User: The target is superoxide dismutase: MNKRDFIKLTSLAGVAALSGPLSSFAAPALSRKTGFTDPKAPFVLPPLPYPYDALDANIDKLTMEIHHDKHHGAYVKNLNDAVNGTAFATLTLEEILRKVTEKDKAIRNNGGGHYNHSLFWTLLTPNKTSPSDKLKTAISSAFGSWEKFQQQFNDAGKTQFGSGWAWLIVTPGKKLAVINTPNQDNPLMHNIVKEKGTPILALDVWEHAYYLKYQNKRPDYINAFWNVVNWNEVEKRYNSAV
The starting minibinder is: SFEDLPPVEKKRKFVKMIEFGENIGPDDAEADRKLRTLKRDDLRLLLRLRGIHPPEDATRDELIMVLKAMVRQARQ

Folding the sequences together gives this model.
Amino acid sequence: MNKRDFIKLTSLAGVAALSGPLSSFAAPALSRKTGFTDPKAPFVLPPLPYPYDALDANIDKLTMEIHHDKHHGAYVKNLNDAVNGTAFATLTLEEILRKVTEKDKAIRNNGGGHYNHSLFWTLLTPNKTSPSDKLKTAISSAFGSWEKFQQQFNDAGKTQFGSGWAWLIVTPGKKLAVINTPNQDNPLMHNIVKEKGTPILALDVWEHAYYLKYQNKRPDYINAFWNVVNWNEVEKRYNSAV
Amino acid sequence: SFEDLPPVEKKRKFVKMIEFGENIGPDDAEADRKLRTLKRDDLRLLLRLRGIHPPEDATRDELIMVLKAMVRQARQ
């Protein structure tokens, strides 16, 4: 980024920091779930589904320890602090994400962070998995081929400027799409993101996800990600969302 | 630079910077004091770990100003 844009981060934070306590939040009206357990506050740090070193050839042990225990743990703690005493305290995580606006900075960042990482851990596995013929056909039809899908997904991860996420989603129209989002934004944030849907695959491209092992070689991290995808979970989420 | 460190030193620096970032409080004077203990390259690494890629000509003071603004925006 150039120096002018870098310095603007101090001004945008100041302008965007009209984040004083909201005097009111929209009443919770959404009860729809994505087909998975969607708990209410107080939120908890879910355990990893595997040991910290289970993915070590692709994502090193120390990165997994810090990413889960420190980063995700902080998102959970900060989210509980942010919702406490507000109308958000009576909502599930997904309901919060559907209602959050740009004014709700702490809830946006920490609710997104908690959701994104909770999903991410379930989408990784040390066990070799493959997509079913059904899922392969759906993806190949949507993108023109499996290889074109992978290229689009890799490009979404590579071209996400700064930190963020690459996603495979099922749109409201029941179609597959590849998108990316900045920071901890995700496709459930109806009042924030342009492209909405149910996530079925997610890749964290924040530097904290890969920098110890890969440094500035984000493409190498993205290539390694394909070795550890939990295709069983992707298919479960696809079947629930269509 | 971080990329040039031996593997053991990379791990130590990475952990140190993660822990440092977690302990930057919302108080501006305290955050400023803590951040001023870091070398320019460490401030740059701390920004990269938070998803910001500072330009090569960013001064130490500019790096600190942006880091403080990010902490305030996070509303901890």
Where do they meet?

Advisor: The site is mostly helical. One part lies near the target's N-terminus, around Lys3, Phe6, Ile7 and Thr10. The other includes target Leu62, Ile66, Lys70, Glu207, Tyr211 and Leu212. All structures and binding effects here are computed, and only experiments could confirm them. Each design edits the parent sequence, meaning the best binder so far.

User: Tell me what Ala29 to Glu, Leu45 to Ile and Ala58 to Met do to affinity.

Advisor: They lower predicted affinity sharply. Binder Leu45, in helix 3, rests against target Tyr211, loop residue Ala58 meets target Phe6, and Ala29 has no stable contact. The variant has no reliable placement, and no single edit can be blamed.

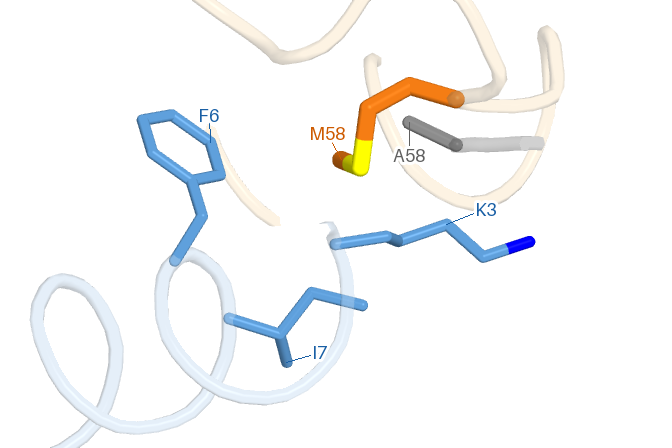
Ala58 to Met near target Lys3, Phe6 and Ile7, with the old side chain gray, the new one orange and target residues blue. Here and below, any dashes link polar atoms that lie close in one sampled model; only those that persist from model to model count as bonds in the text.

User: Quick sanity check on Lys39 to Glu, Arg48 to Lys and Arg50 to Leu: gain, loss, or wash?

Advisor: A large predicted loss. In helix 3, binder Arg48 hydrogen-bonds to target Tyr211 and Arg50 grazes target Trp206, while Lys39 makes no lasting contact. The shorter lysine might miss that bond, but the variant's position is too uncertain to tell.

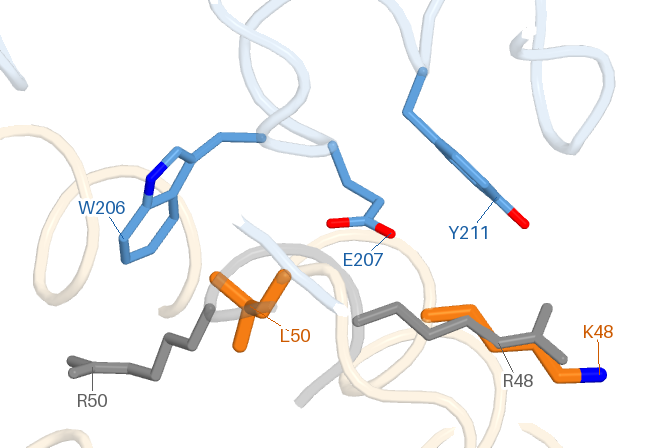
Arg48 to Lys and Arg50 to Leu, overlaid on the parent's pose, near target Trp206, Glu207 and Tyr211.

User: Characterise the effect of Leu45 to Ile alone.

Advisor: Strongly unfavourable: predicted binding suffers, and no dependable pose emerges. Isoleucine branches closer to the backbone, which may spoil the fit against target Tyr211 in this parent.

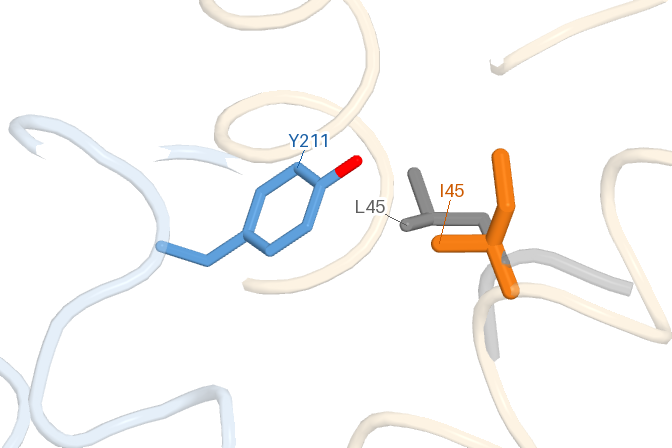
Leu45 to Ile beside target Tyr211.

User: Would the His53 to Glu variant hurt the binder's grip?

Advisor: Yes, it is expected to weaken binding. This loop histidine touches target Gly162 and hydrogen-bonds to target Glu207. The variant's placement is unresolved, but putting one carboxylate beside another plausibly causes repulsion.

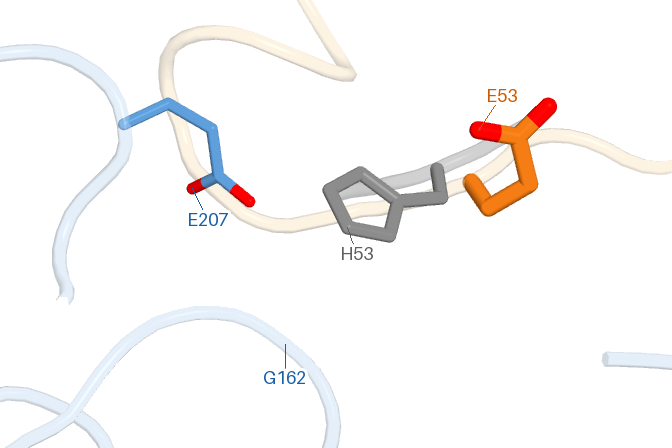
His53 to Glu near target Gly162 and Glu207.

User: What's the binding outcome of Glu3 to Phe, Leu49 to Gly and Glu62 to Val?

Advisor: A large predicted reduction, with no trustworthy pose. The new side chains cannot keep binder Glu3's hydrogen bond to target Tyr211 or binder Glu62's salt bridge to target Lys3. Glycine might also loosen helix 3, where Leu49 brushes target His208.

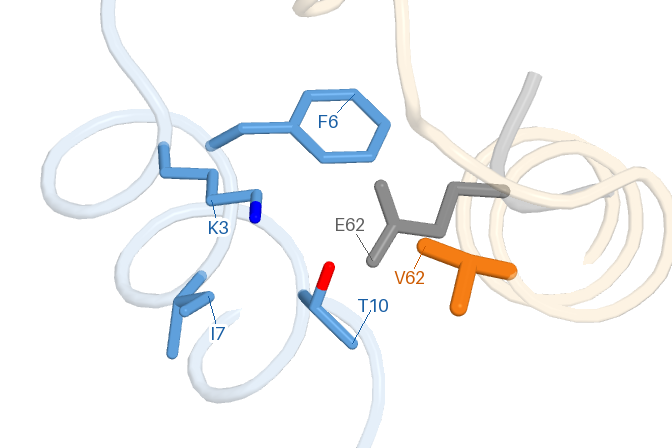
Glu62 to Val near target Lys3, Phe6, Ile7 and Thr10.

User: How would Lys11 to His, Arg48 to Lys and Met65 to Ala change engagement?

Advisor: They greatly weaken modelled engagement. Binder Lys11 lies against target Leu62 and Leu212, Arg48 bonds to target Tyr211, and Met65 covers target Thr10. All lose reach, which may explain why the variant finds no clear position.

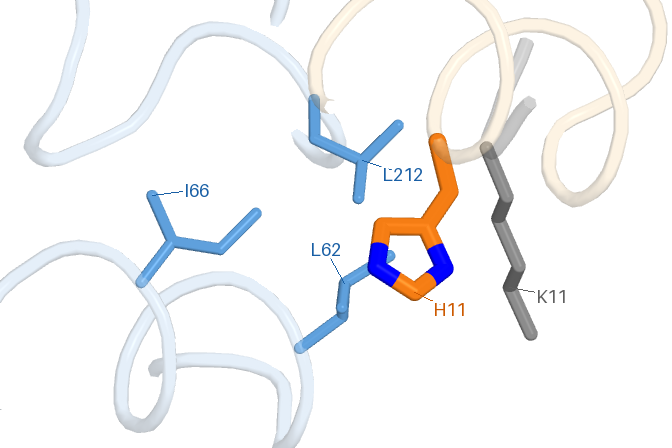
Lys11 to His, overlaid on the parent's pose, near target Leu62, Ile66 and Leu212.

User: Tell me what Ile18 to Phe, Leu45 to Val and Arg60 to Ser do to affinity.

Advisor: They lower predicted affinity and leave the pose in doubt. Binder Ile18 gains bulk beside target Ile66, while Leu45 shrinks beside target Tyr211. Either could upset the fit, though Arg60, with no stable target contact, cannot be excluded.

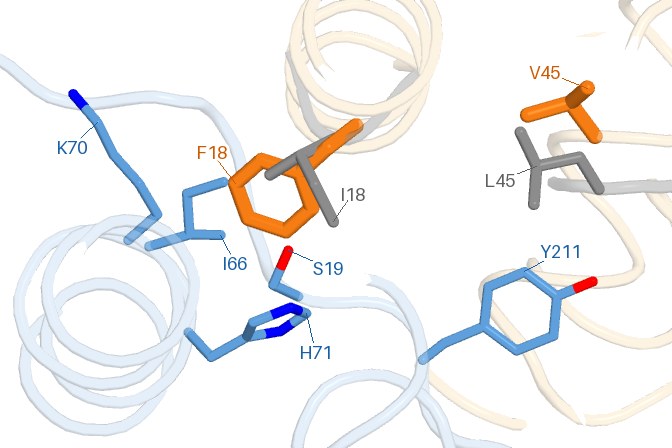
Ile18 to Phe and Leu45 to Val near target Ile66, Lys70, His71 and Tyr211.

User: Glu3 to Met, Pro55 to Tyr and Gln76 to His: gain, loss, or wash?

Advisor: A heavy predicted loss, without a credible pose. Binder Glu3 gives up its bond to target Tyr211, and tyrosine may crowd the spot where Pro55 nestles against target Asn2, Lys3 and Phe6. Binder Gln76 has no regular partner.

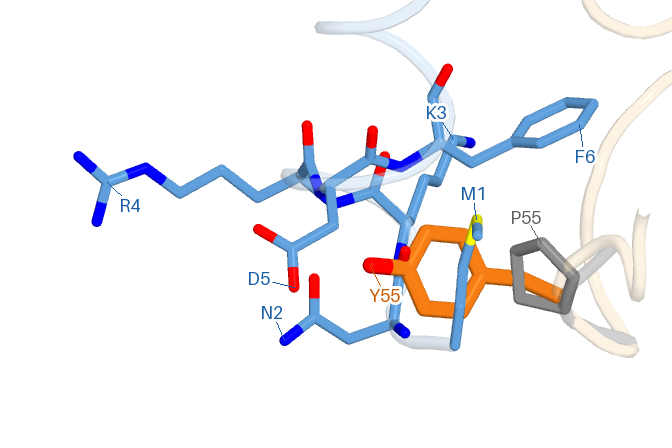
Pro55 to Tyr, overlaid on the parent's pose, near target Asn2, Lys3 and Phe6.

User: Characterise the effect of Glu19 to Tyr, Phe20 to Tyr and Leu45 to Ile.

Advisor: Strongly favourable: predicted binding improves, and this design becomes the parent sequence. Binder positions 19 and 20, in helix 1, previously lack stable contacts. Both tyrosines now lie against target Ile66 and Lys70, and Tyr19 also reaches target Phe25 and hydrogen-bonds to target His71. Their rings likely suit these hydrocarbon surfaces.

The binder shifts, losing Glu3's bond to target Tyr211, while Ile45 keeps contact with that ring. Since Ile45 alone is unfavourable, its effect seems to depend on context, and neither tyrosine can claim the gain by itself.

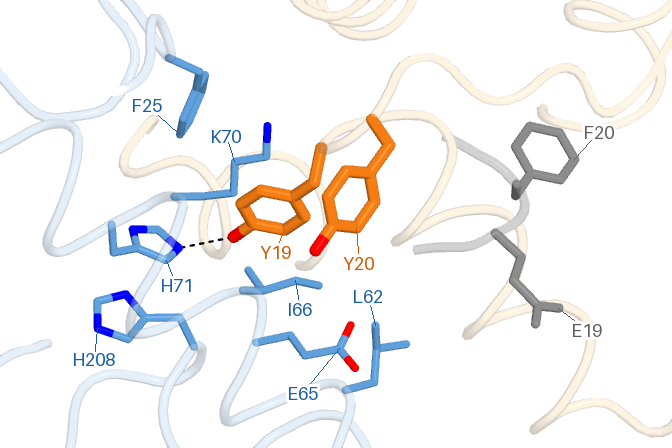
Glu19 to Tyr and Phe20 to Tyr, with the old binder overlaid on the new pose, near target Phe25, Ile66, Lys70 and His71.

User: Would Ile52 to Gln, His53 to Glu and Arg60 to Ala hurt the grip?

Advisor: Yes, predicted binding weakens greatly. Binder loop residue Ile52 sits among target Met1, Phe6, Leu9 and Leu18, and glutamine retains only Phe6 and Leu9. Binder position 53 loses its faint contacts, and position 60 still has none.

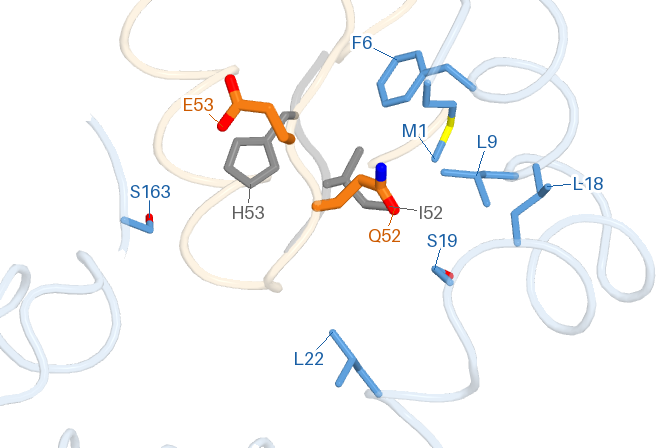
Ile52 to Gln and His53 to Glu near target Met1, Phe6, Leu9, Leu18 and Ser163.

User: What's the binding outcome of Ile52 to Gln alone?

Advisor: A large predicted reduction, with the placement now uncertain. This edit is enough to do the damage, probably because a polar amide suits that greasy cluster poorly.

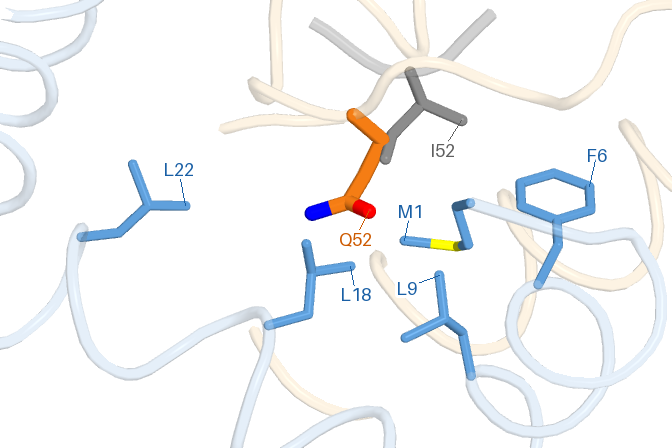
Ile52 to Gln near target Met1, Phe6, Leu9 and Leu18.

User: How would Lys11 to Ile change engagement?

Advisor: It strengthens predicted engagement and is carried forward. In this parent, Lys11 in helix 1 hydrogen-bonds to target Tyr211, whereas isoleucine only skims target Tyr211 and Leu212. Binder Arg12 gains a hydrogen bond to target Leu212's backbone and Val15 meets target Ile66, although Tyr19 loses target His71. The benefit may come from the helix settling differently.

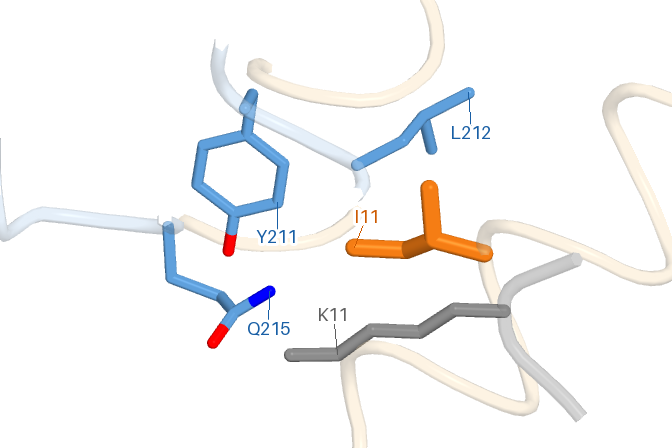
Lys11 to Ile near target Tyr211, Leu212 and Gln215.

User: Tell me what Pro55 to Leu does to affinity.

Advisor: It lowers predicted affinity. Leucine leaves target Asn2, Lys3 and Phe6 and only brushes target Ser11 and Leu12. The pose moves, and binder Leu47 and Ile52 also lose target Phe6. Proline's rigid ring probably holds this loop in shape.

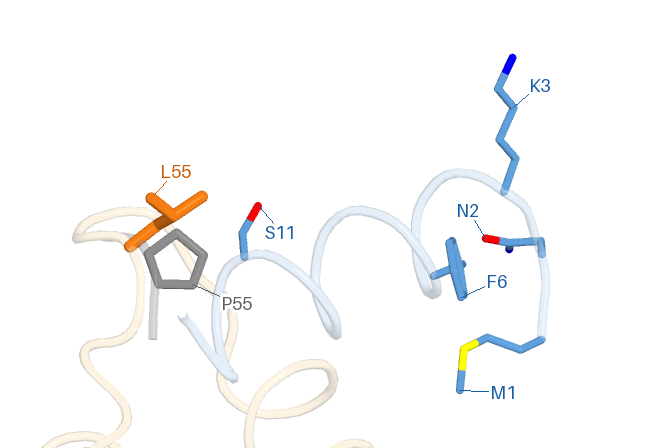
Pro55 to Leu near target Asn2, Lys3, Phe6 and Ser11.

User: Tyr20 to Thr, Glu62 to Leu and Ala69 to Gly: gain, loss, or wash?

Advisor: A predicted loss. Binder Thr20 drops tyrosine's light contacts, and in helix 4, Gly69 loses target Thr10. Binder Leu62 touches target Phe6 and Ile7 but forfeits the salt bridge to target Lys3. Binder Asp57 forms one instead, apparently without making up for the combined cost.

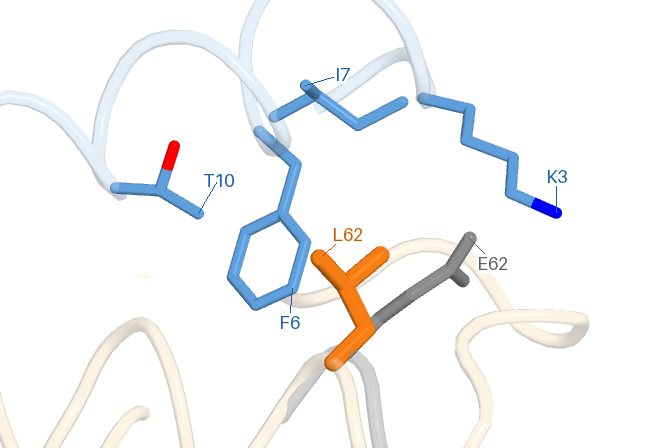
Glu62 to Leu near target Lys3, Phe6, Ile7 and Thr10.

User: Characterise the effect of Leu49 to Val, Pro55 to Ile and Gln73 to Lys.

Advisor: Strongly unfavourable: predicted binding suffers, and no pose is convincing. Binder Leu49 lies against target His208 and Tyr211, with its backbone bonded to target His71, and Gln73 meets target Val15. Valine may be too short, though losing Pro55, already costly when leucine replaces it, could also be responsible.

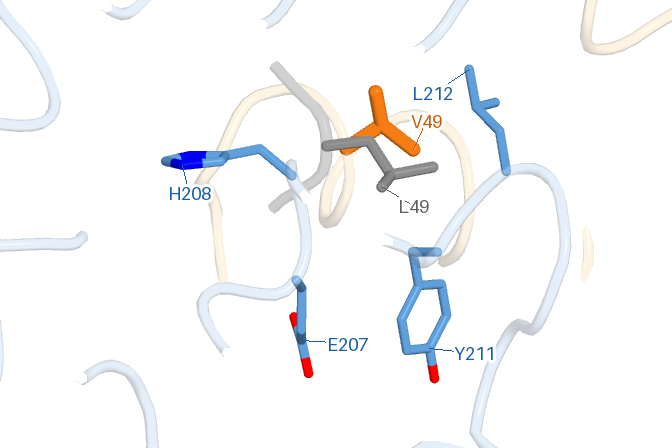
Leu49 to Val near target Glu207, His208, Tyr211 and Leu212.

User: Would Arg48 to Lys, Ala58 to Leu and Glu62 to Lys hurt the grip?

Advisor: Yes, binding is expected to weaken. Binder Arg48's salt bridge to target Glu207 dwindles to a glancing contact. The pose shifts, and binder Leu58 and Lys62 make no stable contacts. Lys62 may be repelled by target Lys3, though the edits are not separated.

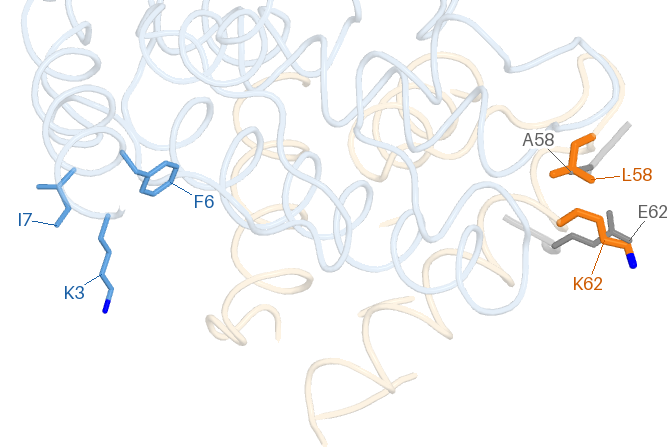
Glu62 to Lys and Ala58 to Leu near target Lys3, Phe6 and Ile7.

User: What's the binding outcome of Tyr19 to Asp?

Advisor: A predicted reduction. Aspartate stays near target Lys70 but loses target Ile66, suggesting that covering this nonpolar surface matters more than offering lysine an opposite charge.

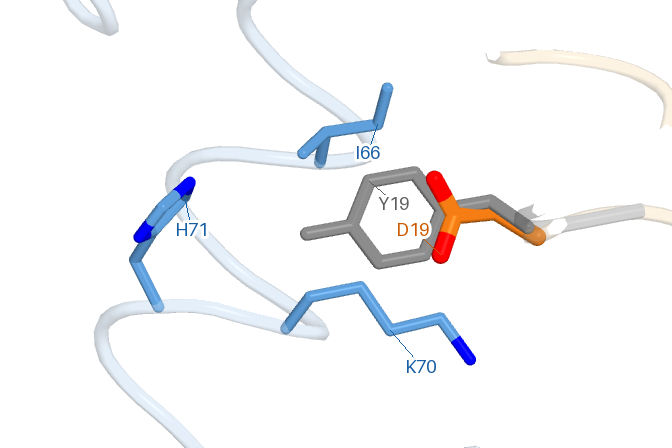
Tyr19 to Asp near target Ile66, Lys70 and His71.

User: How would Val15 to Ile, Ala31 to Val and Ala58 to Met change engagement?

Advisor: They strengthen modelled engagement, and all are kept. Where Ala58 meets only target Phe6, the long, flexible Met58 spans target Lys3, Phe6 and Ile7. Binder Ile15 keeps target Ile66, Val31 has no stable contact, and Ile52 loses target Met1 and Leu9. Methionine is a plausible contributor, but it is never tested alone and also appears in an earlier unfavourable combination.

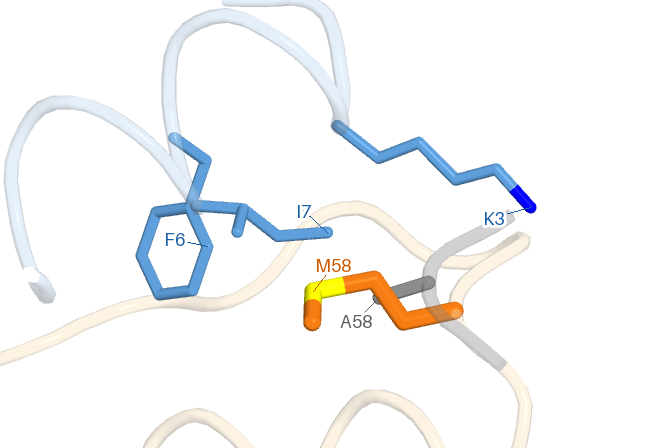
Ala58 to Met near target Lys3, Phe6 and Ile7.

User: Which design comes out best?

Advisor: That one, with a confidently modelled interface and much better predicted binding than the start. It carries Ile11, Ile15, Tyr19, Tyr20, Val31, Ile45 and Met58: SFEDLPPVEKIRKFIKMIYYGENIGPDDAEVDRKLRTLKRDDLRILLRLRGIHPPEDMTRDELIMVLKAMVRQARQ

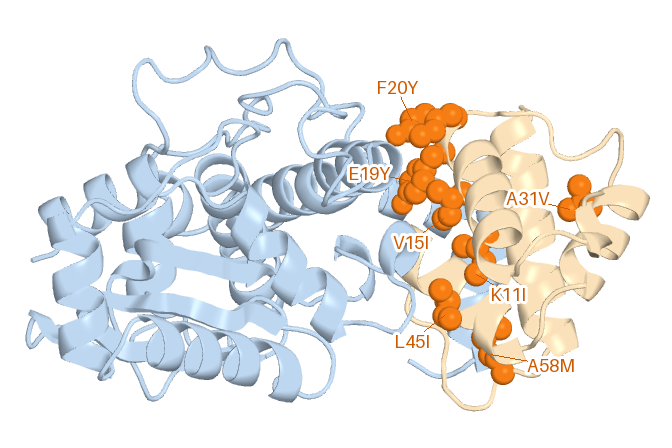
The final complex, with the target pale blue, the binder pale orange and side chains that differ from the start as orange spheres.

User: What does this target want from a binder?

Advisor: The predictions favor nonpolar coverage of both parts of the site. Around target Phe6, that means a hydrophobic Ile52, a rigid Pro55 and possibly Met58. Across target Ile66 and Lys70, it means an aromatic Tyr19, accompanied by Ile15 and Tyr20. Near target Tyr211, the best design has aliphatic residues at binder positions 45 and 49, and prefers isoleucine to lysine at 11. Binder Arg48 and Glu62 pair with target Glu207 and Lys3, though their value is seen only in combined edits.

The predictions disfavor glutamine at binder position 52, acids at 19 or 53, and replacing Pro55. Even a conservative edit such as Leu45 to Ile needs judging in its own parent sequence.